The binder covers a mixed surface of helices, strands and loops on a DUF6318 domain-containing protein from Arthrobacter. All structures and binding effects here are computed predictions, not laboratory measurements.

Target: MQSKEGLEAFARYWYDLINYGFETGDVDPIKAISGPECVVCDNFYRMVASGYKDEDWISGGALVVQGVSSEYVLTPEGRYQVLIQNAQEASEYYGPGVFYGTREGYPEPGVQIIEARYRADGWYAERVDTISG

Starting binder: DNYVGPVRPMVYFLEDVLENADPELYERVKEIARAYRSGRMSAREAARALLEVAREYSEQNGGALSLFLFRFRD

Backbone model:
């Protein structure tokens, strides 16, 4: 939905697809709603791929969305901004019969920003950055 | 924290990211991986060294790795 409420719902959904990537190793759903110029997105795809390489997998790493807010103002580049406050659970890395280790989570919430564009088939995350940290 | 860090996935990730982006940091990752495989570094030592490489790259590149796993703050 092309609105403030729709953008904020999209932002929550975007993090749902991030979490799906961590849980399954399948980043195709998040890629389908993220733009090719999103460097942070690309690094996420690479991290998941590295954790699922061969027969390895990841457990945990969930991003917990605590708040979403947008002023719904169009930038000169044709994007809308939405702010997300979230925290991240610890993640564990495994292979067949092996535990490789734990990556600490970030229980202290941080703030991220998505710059999104509405296209004919819905919202797309074109840029994601971490604000302060 | 008694966890052994995730050396193998970190090496895969950092080699992929750095190969064409930062040759100096790429070589440091390769050195750490060699030391780990040869037993000159423990898993814990290697994981911390790899995290330092990730931090340096991210800070030099506007927090490029700050999402999800690499929130670098004091």
């Amino acid at each position: 939905m092309q609105s403030k409420e729709g953008l904020e719902a999209f932002a929550r959904y975007w993090y749902d697809l991030i979490n799906y990537g961590f849980e399954t190793g399948d980043v195709d759903p998040i890629k389908a709603i993220s733009g090719p110029e999103c460097v942070v997105c690309d690094n996420f795809y690479r991290m998941v791929a590295s954790g699922y390489k061969d027969e390895d997998w990841i457990s945990g790493g969930a991003l917990v969305v605590q708040g979403v807010s947008s002023e719904y103002v169009l930038t000169p580049e044709g994007r809308y901004q939405v702010l997300i406050q979230n925290a991240q659970e610890a993640s564990e890395y495994y292979g067949p019969g092996v535990f490789y280790g734990t990556r600490e989570g970030y229980p202290e919430p941080g703030v991220q920003i998505i710059e999104a564009r509405y296209r004919a088939d819905g919202w797309y995350a074109e840029r994601v950055d971490t604000i302060s940290g | 924290d008694n966890y052994v860090g995730p050396v193998r996935p970190m090496v895969y990730f950092l080699e992929d990211v750095l190969e064409n982006a930062d040759p100096e940091l790429y070589e440091r990752v390769k050195e750490i991986a060699r030391a780990y495989r040869s037993g000159r570094m423990s898993a814990r030592e290697a994981a911390r060294a790899l995290l330092e490489v990730a931090r340096e790259y991210s800070e030099q590149n506007g927090g490029a790795l700050s999402l999800f796993l690499f929130r670098f703050r004091d």

Each round edits the parent, the best binder so far. Residues are the binder's unless marked as the target's.

## Round 1

Problem: Is p.Phe13Leu/p.Val17Tyr/p.Arg71Phe predicted to bind less or more avidly than the parent?

Solution: Less avidly. These edits alter helices 1 and 4, but neither design docks convincingly, so contacts cannot explain the drop.

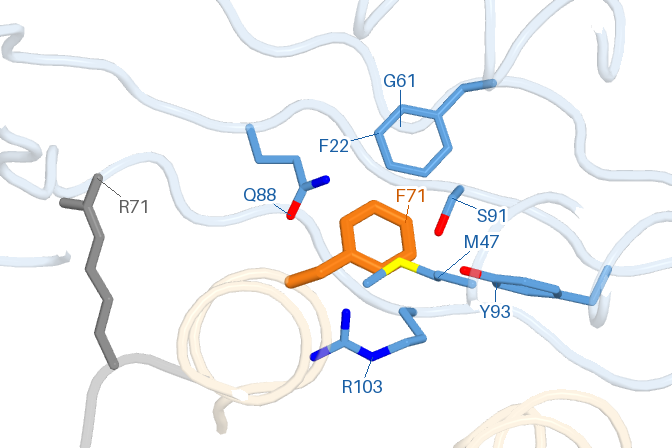
Overlay of p.Arg71Phe (old side chain gray, new orange) near target Phe22 and Met47 (blue). The close-ups each come from a single predicted structure, whose polar contacts are dashed; the discussion ignores those that don't recur across predictions.

## Round 2

Problem: How would you describe the predicted impact of p.Pro6Val/p.Pro9Phe/p.Arg71Met on binding?

Solution: Strongly positive, most likely; this becomes the parent. A credible complex appears. In helix 1, Val6 meets target Tyr93 and Arg103, while Phe9 nestles among target Met47, Ser50, Gly51, Ile58 and Tyr93. In helix 4, Met71 rests against target Phe22, Met47 and Leu63, its backbone hydrogen-bonding to target Gln88. Nonpolar side chains plausibly suit this greasy patch, and removing prolines may steady helix 1, but no edit can be credited alone.

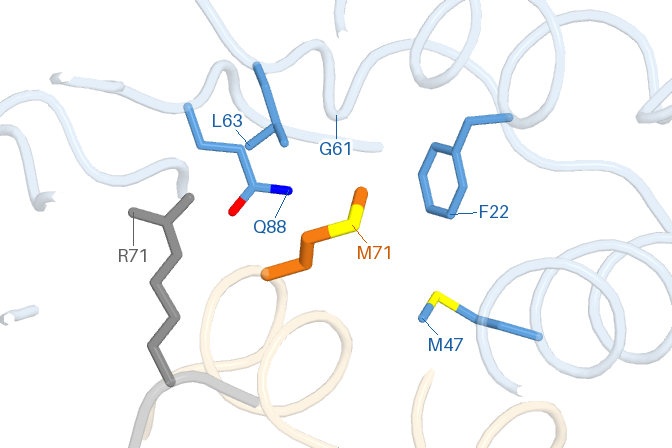
Overlay of p.Arg71Met near target Phe22, Met47, Leu63 and Gln88.

## Round 3

Problem: True or false: p.Gly63Asn would cost the binder some predicted binding.

Solution: False; predicted binding is retained, and the parent stays. Loop residue Gly63 only grazes target Val40, whereas asparagine hydrogen-bonds to target Asp129. An exposed bond may merely replace one with water.

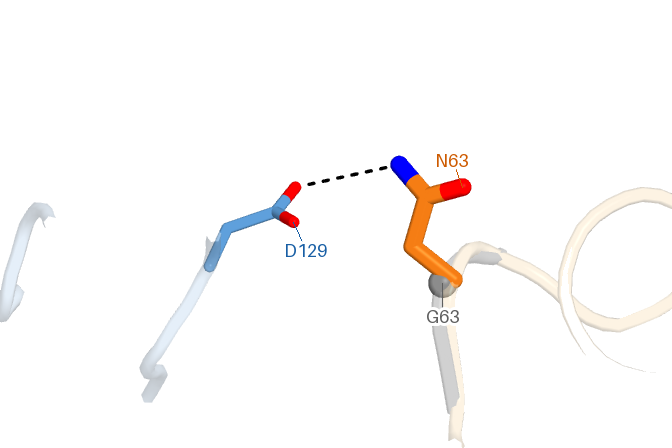
Close-up of p.Gly63Asn with target Asp129.

## Round 4

Problem: Should p.Phe9Gly/p.Phe68Gln/p.Arg73Glu bind less or more avidly in the model?

Solution: Far less avidly, with no reliable docking. In the parent, Phe9 and Phe68 both touch target Met47, and Arg73, in the terminal loop, lies against target Tyr106 and Gly133. Stripping both rings probably leaves nonpolar surface uncovered, though the charge reversal may contribute.

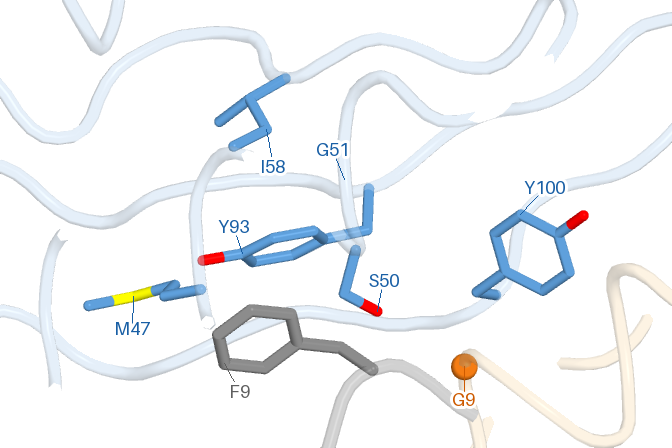
Close-up of p.Phe9Gly with target Met47, Ile58 and Tyr93.

## Round 5

Problem: What is the expected impact of p.Tyr12Phe/p.Ala64Ser on binding?

Solution: Strongly negative, most likely, and the binder's placement becomes uncertain. The parent's Tyr12 leans on target Ser50 and Lys53 and hydrogen-bonds to target Asp54, while Ala64's backbone bonds to target Asn43. Phenylalanine lacks the hydroxyl suited to that polar edge, but serine could also unsettle helix 4.

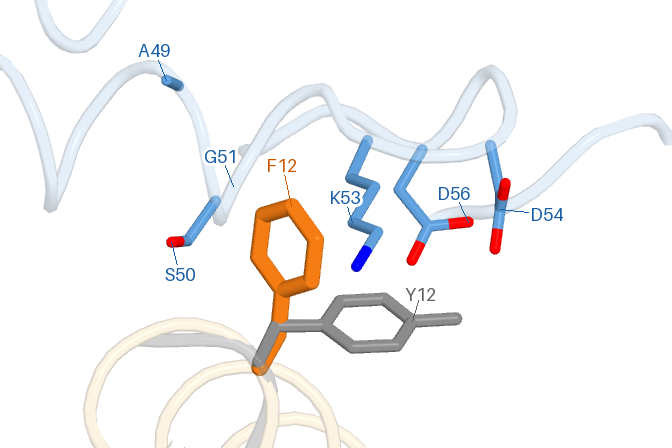
Overlay of p.Tyr12Phe near target Ser50, Lys53 and Asp54.

## Round 6

Problem: True or false: p.Tyr12Leu/p.Phe13Trp/p.Ala64Lys would reduce modelled binding.

Solution: True; much predicted binding is lost, along with any clear pose. The parent's Phe13 lies across target Arg46 and Met47, where tryptophan may be too bulky. Leucine also removes Tyr12's hydroxyl, and lysine adds size and charge near target Asn43, so the cause is unresolved.

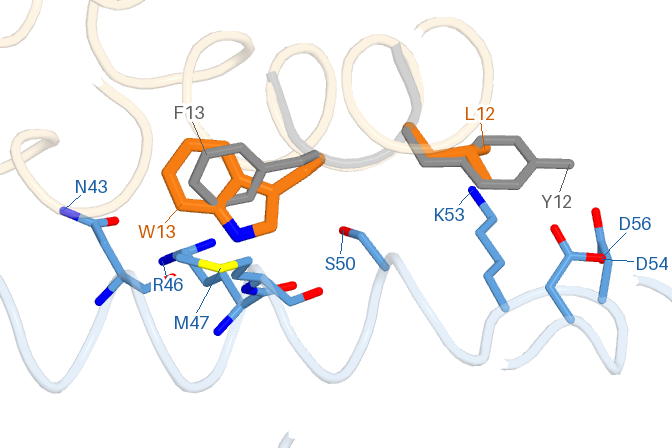
Overlay of p.Phe13Trp and p.Tyr12Leu near target Arg46, Met47 and Asp54.

## Round 7

Problem: Is p.Val6Ile/p.Ala64Tyr/p.Asp74Ser expected to bind less or more avidly?

Solution: Far less avidly. Tyr64 reaches target Val39, Asp42 and Asn43, but Ala64's backbone bond is gone. Position 6 loses target Tyr93, Leu65 loses target Asn43, and Phe13 loses its backbone bond to target Ser50. Position 74 still just brushes target Tyr106. The added bulk may push the helices out of place.

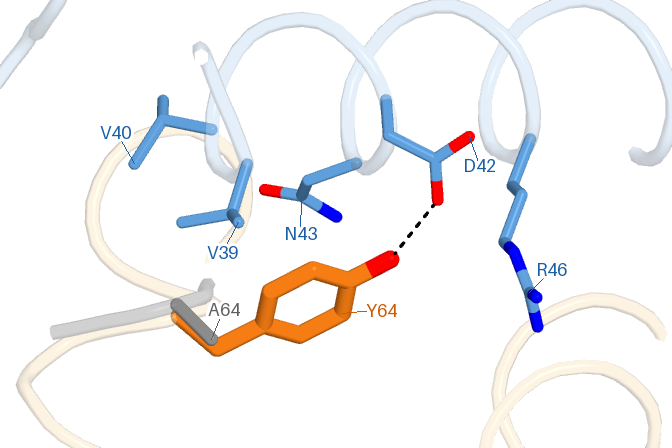
Close-up of p.Ala64Tyr with target Val39, Asp42 and Asn43.

## Round 8

Problem: How would you describe the computed effect of p.Gly5Asn/p.Arg8Glu/p.Phe68Arg on binding?

Solution: Strongly negative, most likely; no dependable complex emerges. In the parent, Gly5 skims target Tyr93 and Tyr100, and Arg8 forms a salt bridge with target Asp56. Glutamate could repel that aspartate, asparagine could crowd the tyrosines, and arginine is a poor substitute for Phe68 against target Met47.

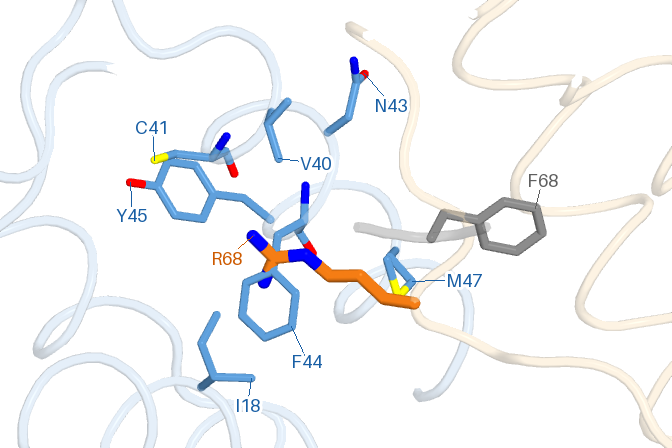
Overlay of p.Phe68Arg near target Val40, Phe44 and Met47.

## Round 9

Problem: True or false: p.Asn2His/p.Val6Asp/p.Leu67Phe would sacrifice some predicted binding.

Solution: False; predicted binding holds about level, and the parent stays. Phe67 extends leucine's coverage of target Val40 and Phe44 to target Asn43, Met47 and Leu63, and Asp6 hydrogen-bonds to target Tyr93. However, His2 lacks asparagine's bond to the backbone of target Tyr100, and Phe9 loses target Ile58. Gains and losses may cancel.

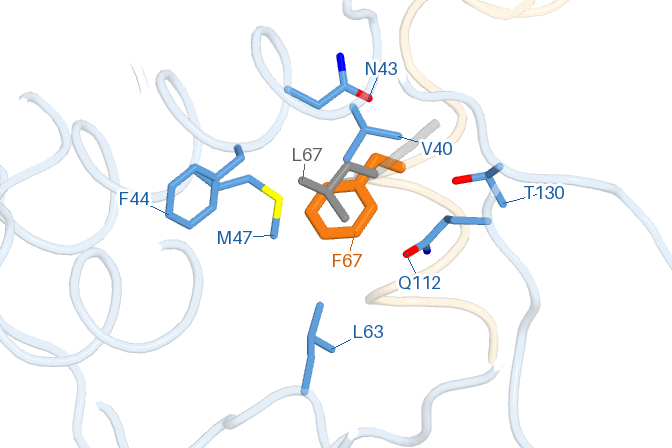
Close-up of p.Leu67Phe with target Val40, Phe44, Met47 and Leu63.

## Round 10

Problem: Does the model have p.Asp16Trp/p.Phe72Gly/p.Arg73Phe binding less or more avidly?

Solution: Far less avidly, without a settled pose. Tryptophan cannot replace Asp16's salt bridge from helix 1 to target Arg46, and glycine removes the loop ring that lies against target Phe22 and Arg103. Either loss, or replacing Arg73 beside target Tyr106, could be responsible.

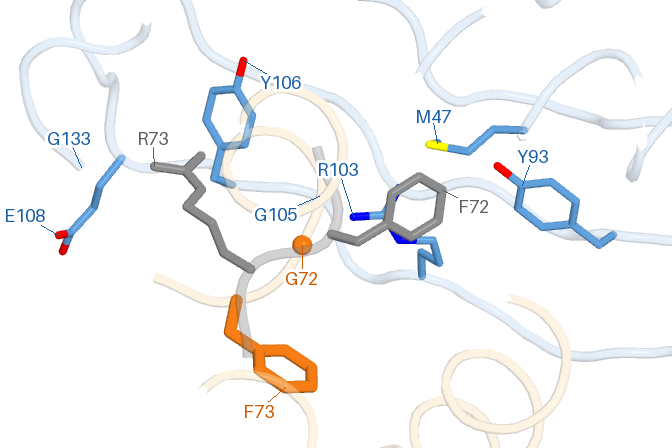
Close-up of p.Phe72Gly and p.Arg73Phe with target Arg103 and Tyr106.

## Round 11

Problem: What impact on binding is predicted for p.Val6Ile/p.Asp16Lys/p.Asp74Ser?

Solution: Strongly negative, most likely, and docking becomes unreliable. Lysine brings a positive charge to where Asp16 pairs with target Arg46, suggesting repulsion. Yet the other two edits also feature in round 7's large drop, so they remain suspects.

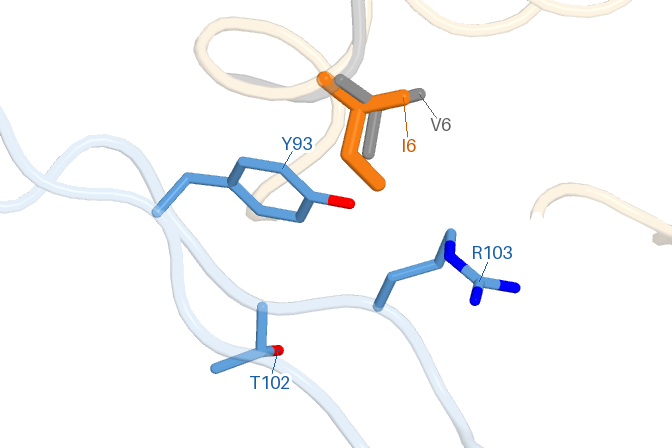
Overlay of p.Val6Ile near target Tyr93 and Arg103.

## Round 12

Problem: True or false: p.Arg73Leu would weaken computed binding.

Solution: True; the predicted loss is large. Arginine lies against target Tyr106 and Gly133, its backbone bonding to that tyrosine, whereas leucine only grazes target Arg103. Asp74 gains a salt bridge to target Arg103, but Val6 loses target Tyr93 and Phe9 loses target Ile58. Arg73 seems to anchor the tail, with effects reaching helix 1.

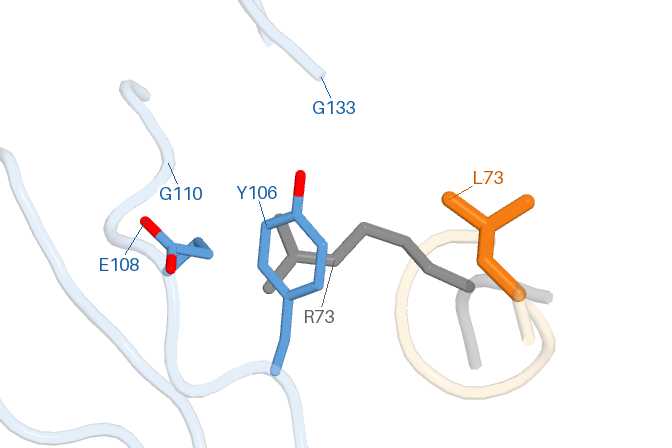
Close-up of p.Arg73Leu with target Tyr106, Glu108 and Gly133.

## Round 13

Problem: Is p.Arg73Glu predicted to bind less or more avidly?

Solution: Less avidly. Glutamate keeps the backbone bond to target Tyr106, perhaps explaining why it fares better than leucine, but gives up the packing on target Tyr106 and Gly133. A new hydrogen bond from Ser66 to target Asp129 does not compensate. Arginine's long, positive side chain probably suits the aromatic ring better.

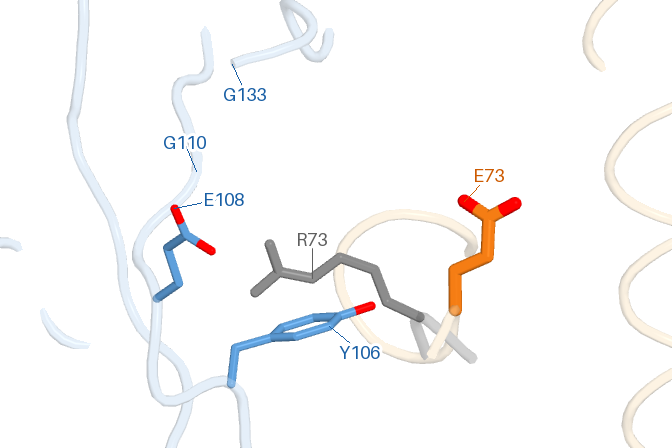
Close-up of p.Arg73Glu with target Tyr106, Glu108 and Gly133.

## Round 14

Problem: How would you describe the modelled impact of p.Asp16Glu/p.Met71Ile/p.Phe72His on binding?

Solution: Strongly negative, most likely, leaving no trustworthy pose. Glutamate lengthens the partner of target Arg46, branched isoleucine replaces flexible methionine beside target Phe22, Met47 and Leu63, and histidine makes the ring at 72 smaller and more polar. Shape may matter even when charge or greasiness is preserved.

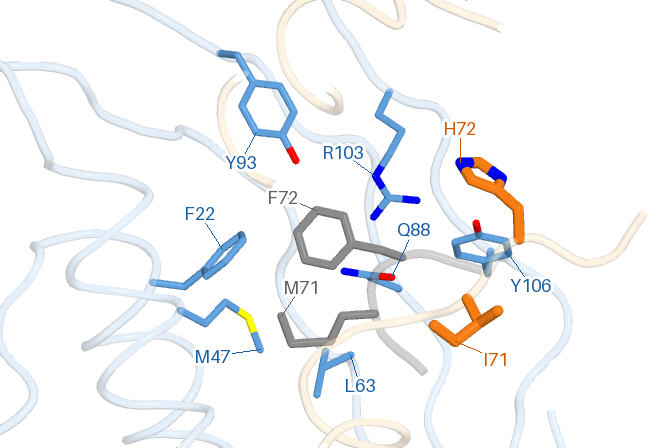
Overlay of p.Met71Ile and p.Phe72His near target Phe22, Met47 and Arg103.

## Round 15

Problem: True or false: p.Phe72Tyr would cost some predicted binding.

Solution: False; it gains predicted binding and becomes the parent. Phenylalanine touches target Phe22 and Arg103; tyrosine rests on target Tyr93 and Arg103, hydrogen-bonding to the former and, through its backbone, to the latter. Gly5 gains a backbone bond to target Tyr100, though Leu67 loses target Val40. The hydroxyl probably helps by adding a polar link while keeping the ring.

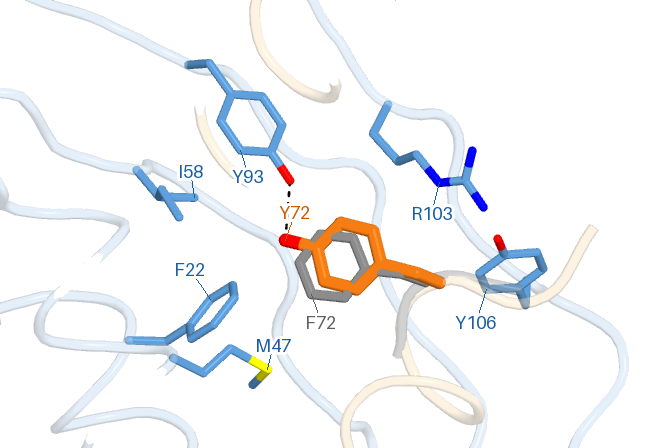
Close-up of p.Phe72Tyr with target Phe22, Tyr93 and Arg103.

## Round 16

Problem: Is p.Ala43Gly/p.Ala47Val expected to bind less or more avidly?

Solution: More avidly; this becomes the parent. Neither helix 3 alanine contacts the target steadily, nor does Gly43, and Val47 only brushes target Arg103. Elsewhere, Asn2 and Val4 gain contact with target Tyr100, and Phe13 with target Asn43. The benefit may be indirect, through repacking within the binder.

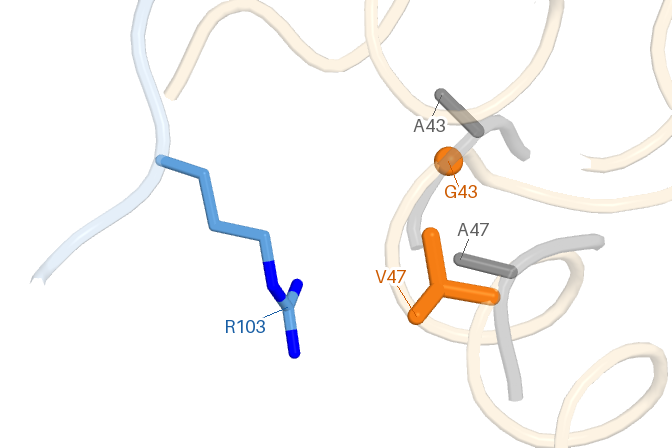
Close-up of p.Ala47Val and p.Ala43Gly with target Arg103.

## Round 17

Problem: What is the predicted impact of p.Asp16Ile/p.Phe70Tyr/p.Arg73Met on binding?

Solution: Strongly negative, most likely, with no convincing complex. The parent's Phe70, in helix 4, sits among target Leu63, Asn86, Gly110, Gln112 and Thr130, where a hydroxyl might not fit. Removing Asp16's salt bridge and Arg73's charged anchor could equally explain the drop.

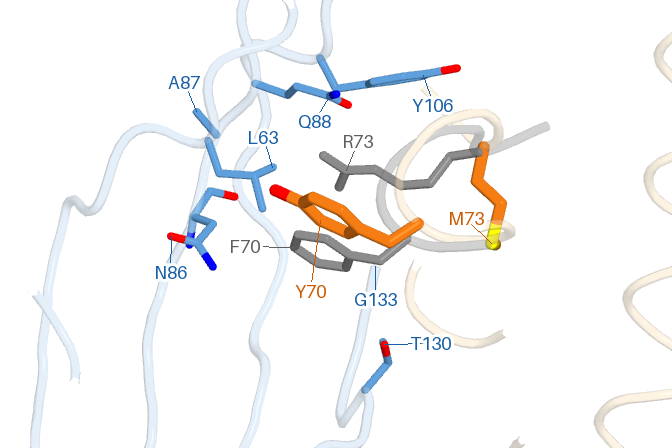
Overlay of p.Phe70Tyr and p.Arg73Met near target Leu63, Asn86 and Tyr106.

## What the target wants

The best design, from round 16, carries p.Pro6Val/p.Pro9Phe/p.Ala43Gly/p.Ala47Val/p.Arg71Met/p.Phe72Tyr and is predicted to bind far better than the start.

Final binder: DNYVGVVRFMVYFLEDVLENADPELYERVKEIARAYRSGRMSGREAVRALLEVAREYSEQNGGALSLFLFMYRD

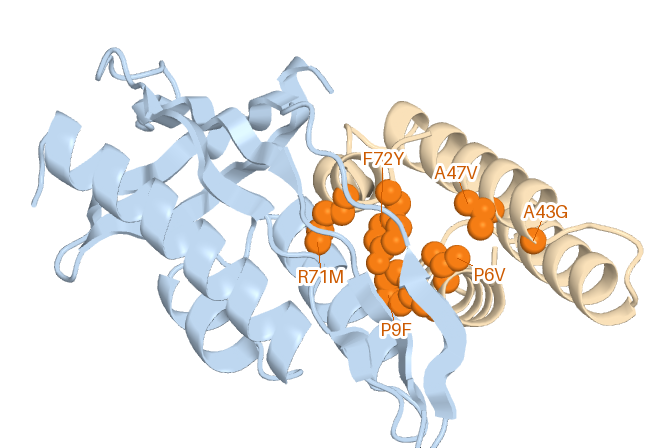
The final complex, with the target pale blue, the binder pale orange and changed side chains as orange spheres.

The predictions favor nonpolar side chains from helices 1 and 4: Phe9, Phe13 and Phe68 around target Met47, Leu67 against target Phe44, and Phe70 and Met71 over target Leu63. Around this core, they favor polar partners: Arg8 for target Asp56, Tyr12 for target Asp54, and Asp16 for target Arg46. These preferences rest on contacts and combined edits. Single edits give firmer support for a hydroxyl-bearing ring at 72, by target Tyr93, and arginine at 73, by target Tyr106.

The predictions discourage replacing Arg73 and, more tentatively, prolines at 6 and 9, enlarging Ala64, stripping the core's rings or reversing the salt-bridging charges. An extra peripheral hydrogen bond does not by itself promise better predicted binding.